# Design review: a minibinder against a putative ribosome recycling factor

This site asks a binder to cover a small nonpolar patch set among charges of both signs. A phenylalanine and several isoleucines lie on a helical surface rich in lysine and glutamate, so a side chain that reaches for the patch must also contend with charged neighbours that prefer to stay hydrated. The target is the putative ribosome recycling factor of Candidatus Karelsulcia muelleri, possibly a single domain of it.

Target sequence: MKELLINGLKSEIKNKILGFKQKLFKIRIGKINESILDDVTIDLYGKKVQIKTISNISILDARTLLITPWEEKNINIIYKALLKNSILYTPYKTGKVLKLKMAQLTEETRKELIKKINFILEIFKINLRKLRKKTIKKLNKINSLEKDCLKKNKIEIQNLINDCINSMKIISNRKKKEILTI

Starting minibinder, 73 residues: SLDNLADQITEIGFKIADLDSGAASERMKKKVLRALRAQMKDEISEEELKDLVKEAEDHLDAVIERRRAAAQQ

All structures here are computed, as is the direction of every change in binding, and none has been checked by measurement.

In the starting model, the binder engages mainly through helices 1 and 3. Its Leu5, Ala6, Ile9, Leu52, Glu55, Ala56 and His59 gather around target Phe119. To one side, binder Glu43 and Glu48 form salt bridges with target Lys130 and Arg129, respectively. To the other, the end of helix 3 runs past target Glu108 and Glu112. Each variant is built on, and compared with, the best design so far, called the incumbent.

## Helix 3 along the target's helical face

Note re p.Glu65Arg: it weakens predicted affinity for the target. Binder Glu65, late in helix 3, rests against target Glu108 despite their shared charge, whereas the arginine hardly reaches that residue. Reversing the charge appears to give up packing without earning a salt bridge. The starting design remains the incumbent.

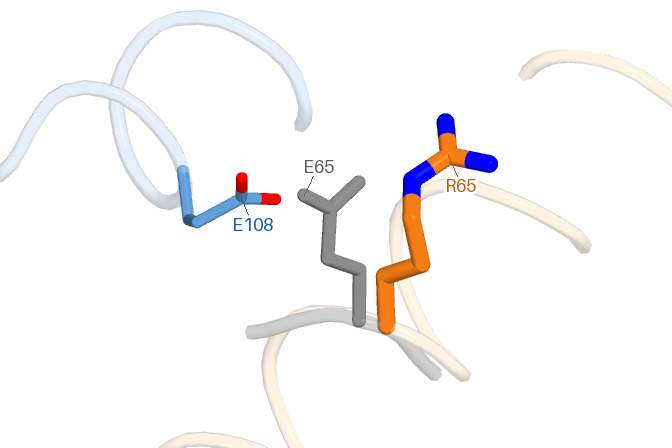
The p.Glu65Arg substitution beside target Glu108, with the old side chain in gray, the new one in orange and the target residue in blue. In every panel, a dashed line is a polar contact in that particular model; the description keeps to bonds found in a majority of the models.

The binder is changed by p.Ala56Phe, with essentially no net effect on predicted binding. Both side chains at this helix 3 position contact target Phe119. With the larger ring, however, binder Leu5 loses target Ile123, binder Ile9 loses target Phe119, and binder Asp7 loses its salt bridge to target Lys116. Whatever the ring adds may be offset by these losses on helix 1, and it is not kept.

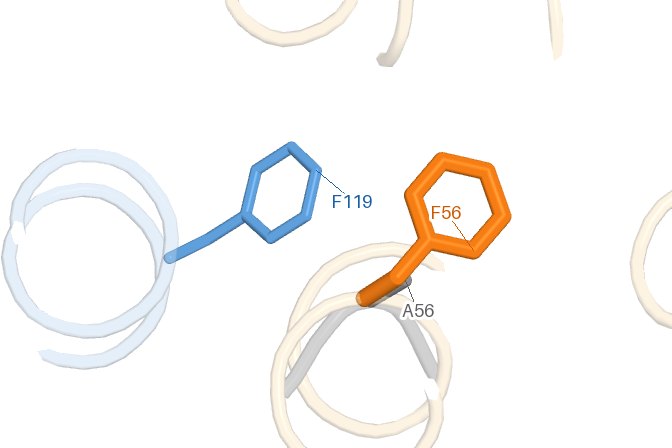
The p.Ala56Phe substitution with target Phe119.

The modelled grip of the p.Asp51Asn variant on the target tightens. Binder Asp51, in helix 3, holds a negative charge near target Glu122. Asparagine is similar in size but neutral, and it settles against that glutamate, so relief of repulsion is the likely benefit. This variant becomes the incumbent.

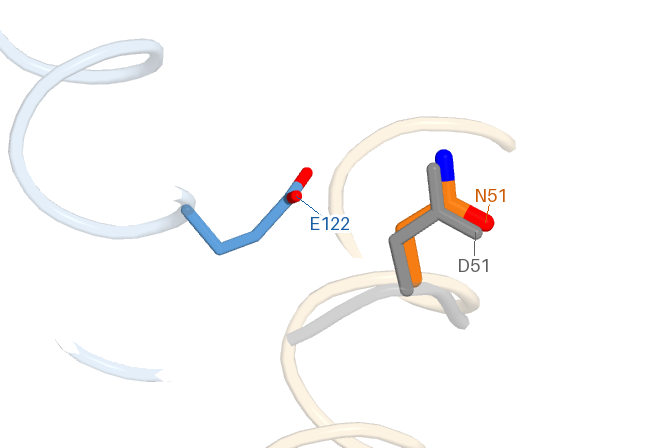
The p.Asp51Asn substitution with target Glu122.

Note re p.Leu2Met/p.Glu65Ile/p.Arg66Tyr: computed affinity weakens. Met2 in binder helix 1 adds target Ile123 to the leucine's contact with Ile126. In helix 3, Ile65 only grazes target Glu108 and cannot form the salt bridge to target Lys111 that Glu65 makes in the incumbent's model. Binder Tyr66 keeps a hydrogen bond to the backbone of target Ile87, but loses the arginine's salt bridge to Glu112 and its hydrogen bonds to Ser86 and Thr90. These polar losses may outweigh the added packing, though no single substitution can be blamed. None is carried forward.

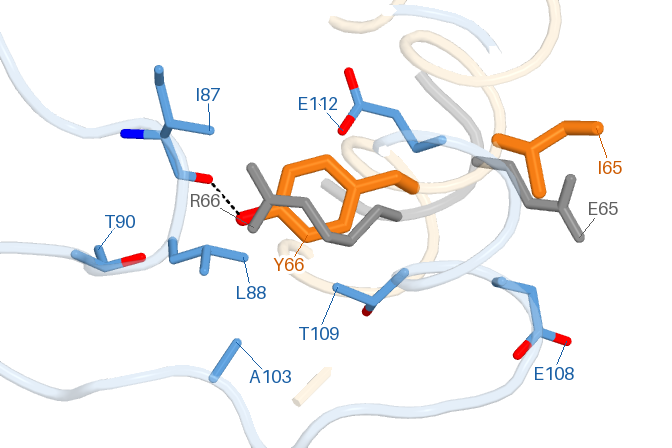
The p.Glu65Ile/p.Arg66Tyr substitutions among target residues including Ile87, Thr90, Glu108 and Glu112.

## The nonpolar centre and helix 1

The binder is changed by p.Leu52Glu, and what follows for predicted binding is severe impairment. Leu52 in binder helix 3 lies against target Phe119, Glu122 and Ile126, while the variant cannot be placed reliably on the target. A carboxylate here would probably have to shed water against nonpolar side chains while sitting beside another acid. Leu52 stays.

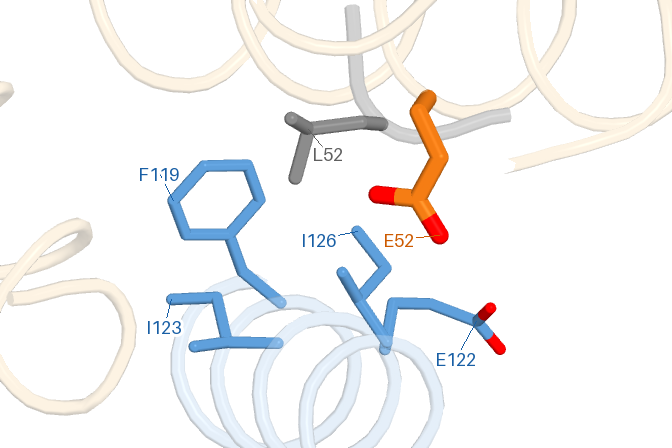
The p.Leu52Glu substitution with target Phe119, Glu122, Ile123 and Ile126.

The predicted grip of the p.Glu11Leu/p.Asn51Asp/p.Ala62Leu variant loosens greatly. In the incumbent, Glu11 in helix 1 touches target Lys84, Asn51 touches target Glu122, and Ala62 in helix 3 fits against target Glu112 and Lys115. The variant yields no dependable complex to compare. Restoring Asp51 undoes an earlier gain, and leucine may be too bulky at position 62, but the effects cannot be separated. The incumbent stands.

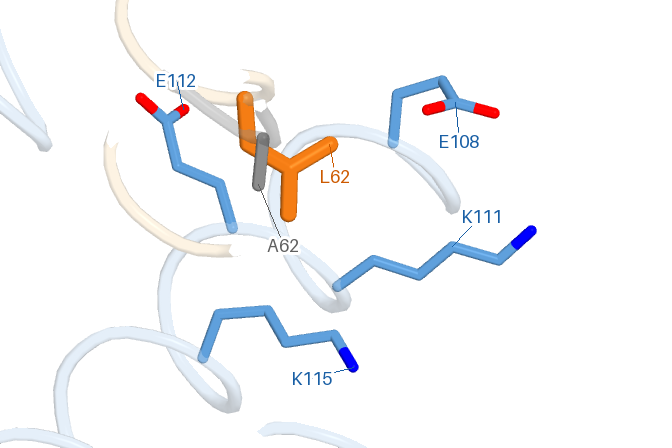
The p.Ala62Leu substitution with target Glu108, Lys111, Glu112 and Lys115.

Note re p.Asp7His/p.Ile9Asp/p.Ala62Gly: expected affinity falls sharply, and the binder's position becomes uncertain. Helix 1 gives up Asp7, which pairs with target Lys23 and Lys116, and takes on a charge where Ile9 meets target Phe119. Glycine at binder position 62 also removes a contacting methyl group and generally makes helices less stable. Any of these could contribute, and all are discarded.

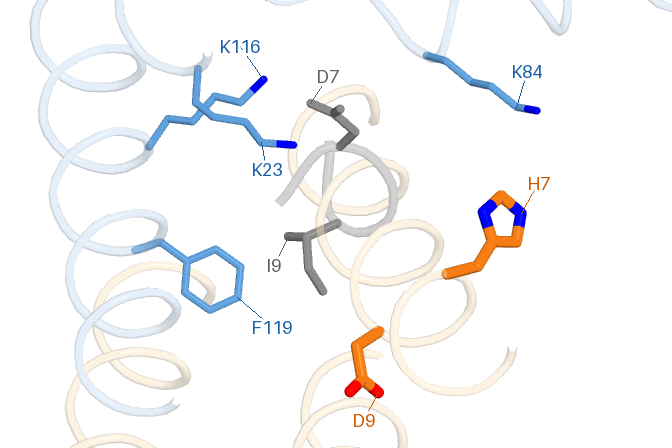
The p.Asp7His/p.Ile9Asp substitutions, laid onto the earlier design's pose, with target Lys23, Lys84, Lys116 and Phe119.

The binder is changed by p.Phe14Arg, and predicted binding is enhanced. Phe14 in binder helix 1 leans on target Leu83 and Ser86, whereas arginine merely brushes target Lys84 and Ile87. Elsewhere, binder Ala69 gains contact with target Glu108, and binder Arg66 loses its hydrogen bond to the backbone of target Ile87. The contacts do not clearly explain the gain. Arg14 joins Asn51 in the incumbent.

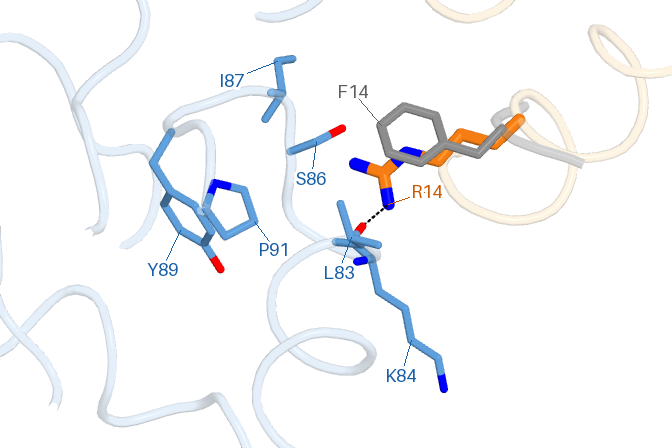
The p.Phe14Arg substitution near target residues including Leu83, Lys84, Ser86 and Ile87.

## The C-terminal half of helix 3

The computed grip of the p.Ala62Pro variant loosens greatly. Proline retains the alanine's contacts with target Glu112 and Lys115, but not Lys111. Its neighbours suffer too: binder His59 loses target Lys115, binder Glu65 its salt bridge to target Lys111, and binder Arg66 its contact with target Glu108. New hydrogen bonds from binder Asp3 to target Asn127 and binder Asn4 to target Lys23 do not compensate. Proline lacks the backbone amide hydrogen that a helix relies on and probably distorts this stretch. Ala62 is retained.

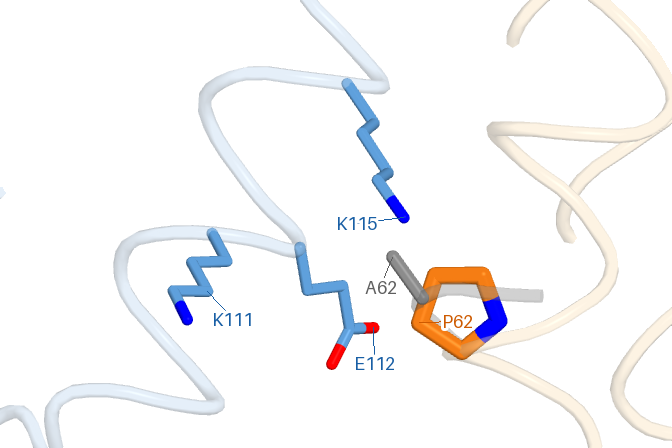
The p.Ala62Pro substitution with target Lys111, Glu112 and Lys115.

Note re p.Arg66Tyr, now on its own: it weakens predicted affinity. In the current incumbent, Arg66 lies against target Ile87, Glu108 and Thr109, and tyrosine loses the Ile87 contact. This arginine no longer makes a salt bridge in the model, so a broken ion pair is not the explanation. A rigid ring may simply fit this acidic, polar edge less well. The incumbent is unchanged.

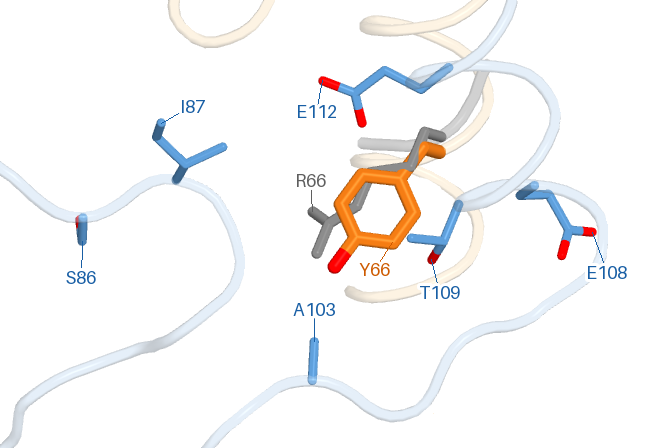
The p.Arg66Tyr substitution among target residues including Ile87, Glu108, Thr109 and Glu112.

The binder is changed by p.His59Lys, and the computed result is a severe impairment of binding. Binder His59 nestles against target Lys115, Lys116 and Phe119, but with lysine no credible arrangement of the complex emerges. The likely trouble is a positive charge placed beside the target's lysines, together with the loss of a ring against its phenylalanine. The substitution is dropped.

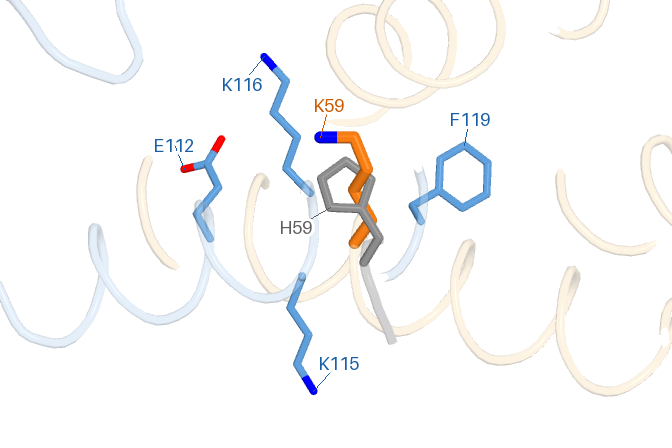
The p.His59Lys substitution with target Glu112, Lys115, Lys116 and Phe119.

## The surroundings of target Phe119 and Ile126

The modelled grip of the p.Leu5Val/p.Glu55Gly/p.Ala62Gly variant loosens. Val5 in binder helix 1 preserves the contacts with target Phe119 and Ile123. In helix 3, Gly55 loses target Glu122 and scarcely meets Phe119, while Gly62 only skims target Glu112 and Lys115. Binder His59 and Glu65 again part from target Lys115 and Lys111, respectively. Thinner packing and a more flexible helix are plausible causes, although the glycines are not tested apart from the valine. None is adopted.

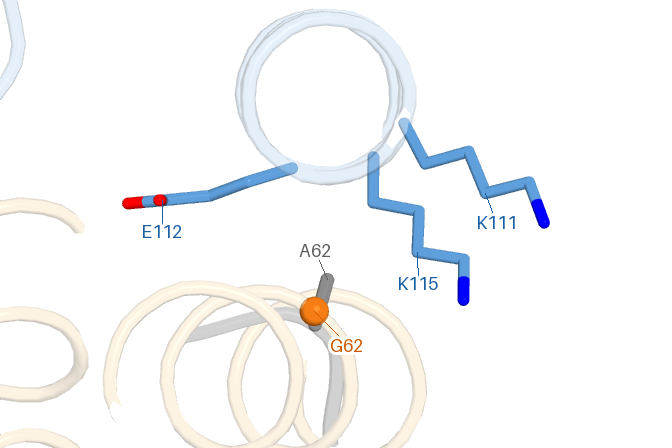
The p.Ala62Gly substitution with target Lys111, Glu112 and Lys115.

Note re p.Leu5Lys/p.Leu52Gln/p.Arg66Trp: predicted affinity drops steeply, leaving no trustworthy model of the new contacts. Between them, binder Leu5 and Leu52 cover target Phe119, Ile123 and Ile126, a surface that charged or polar replacements should suit poorly. Tryptophan also brings a large ring to the position where tyrosine is unfavorable. The share of each is unknown, and the incumbent holds.

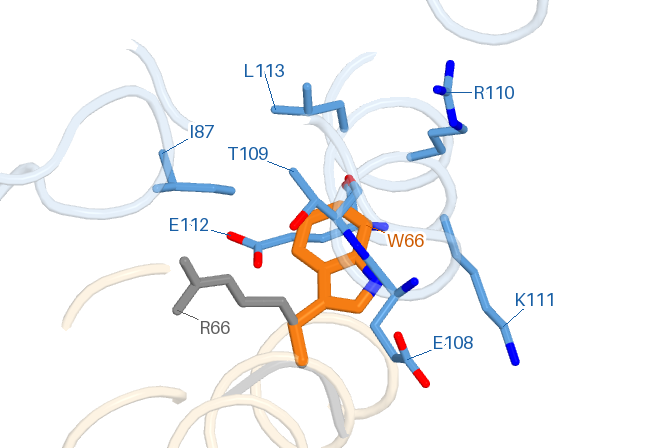
The p.Arg66Trp substitution, laid onto the earlier design's pose, with target residues including Ile87, Glu108, Thr109 and Glu112.

The binder is changed by p.Glu48Asp, with about no net effect expected on binding. The shorter acid, early in helix 3, keeps the salt bridge to target Arg129 and adds contact with target Ile126, but brings its charge near target Glu122. Gain and cost may roughly cancel. Glu48 stays.

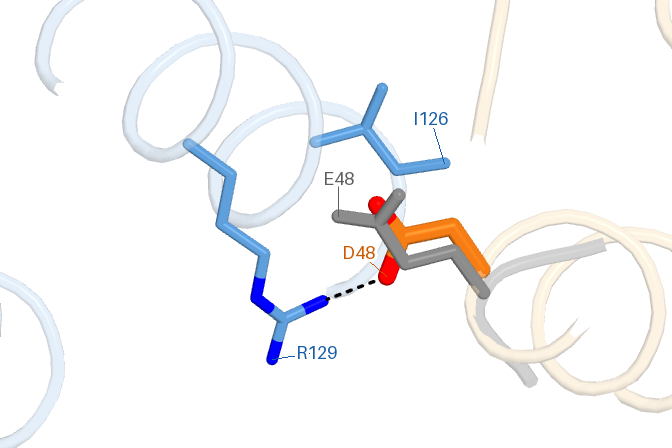
The p.Glu48Asp substitution with target Ile126 and Arg129.

The predicted grip of the p.Glu55Phe/p.His59Phe/p.Arg66Ser variant tightens. Binder Phe55 keeps the contacts with target Phe119 and Glu122, adds Asn118, and removes an acid from beside that glutamate. Binder Phe59 meets target Lys115, Lys116 and Phe119, as the histidine does. Binder Ser66 leaves target Ile87 and Thr109 but still touches Glu108 and forms a hydrogen bond to Glu112. Elsewhere, binder Glu48 loses packing against target Arg129 while keeping the salt bridge. The rings plausibly enclose the nonpolar patch better while serine suits the polar edge, but the credit belongs to the combination, which is carried forward.

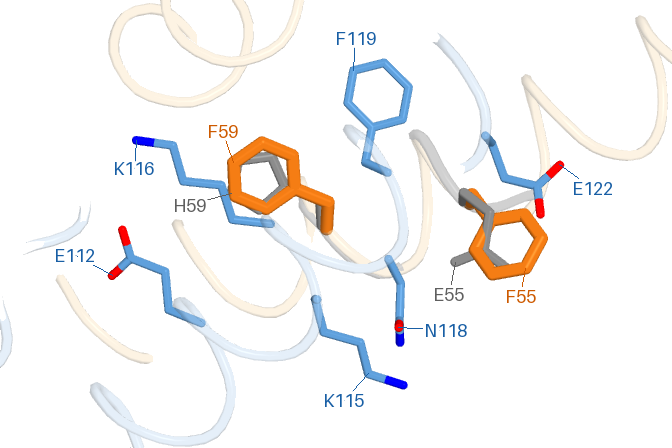
The p.Glu55Phe/p.His59Phe substitutions with target residues including Lys115, Lys116, Asn118, Phe119 and Glu122.

## The whole interface

The best design overall is p.Phe14Arg/p.Asp51Asn/p.Glu55Phe/p.His59Phe/p.Arg66Ser. It is predicted to bind far better than the starting design, and its interface is modelled with confidence.

Final sequence: SLDNLADQITEIGRKIADLDSGAASERMKKKVLRALRAQMKDEISEEELKNLVKFAEDFLDAVIESRRAAAQQ

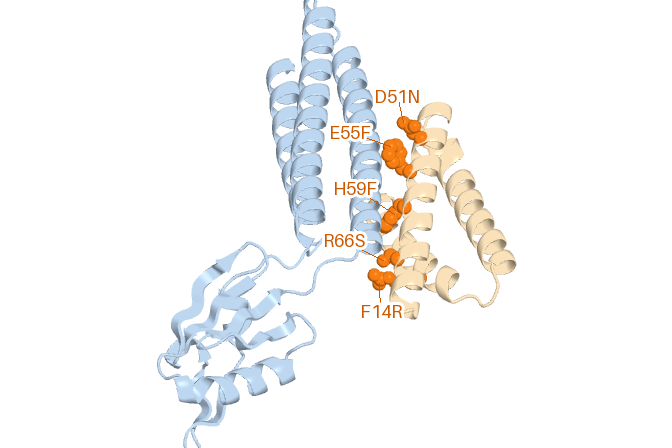
The final complex, with the target in pale blue, the binder in pale orange and the side chains that differ from the start as orange spheres.

The predictions favor a nonpolar cover over target Phe119, Ile120, Ile123 and Ile126. Binder Leu2, Leu5, Ala6, Ile9, Ile44, Leu52 and Ala56 supply it, along with phenylalanines at positions 55 and 59, which are tested only together with Ser66. Around this centre, the favored design pairs binder Asp7, Glu43, Glu48 and Glu65 with target Lys116, Lys130, Arg129 and Lys111, respectively. It also has neutral Asn51 in place of an acid near target Glu122, small helix-forming Ala62, small polar Ser66 facing target Glu112, and Arg14, whose benefit is unexplained.

The predictions argue most directly against an acid at binder position 52, lysine at 59 and proline at 62, and less severely against arginine at 65 and tyrosine at 66. Glycines in helix 3 and charges at positions 5 and 9 also look best avoided, although that evidence comes only from combined substitutions. Extra bulk at position 56 and a shorter acid at 48 bring no predicted advantage.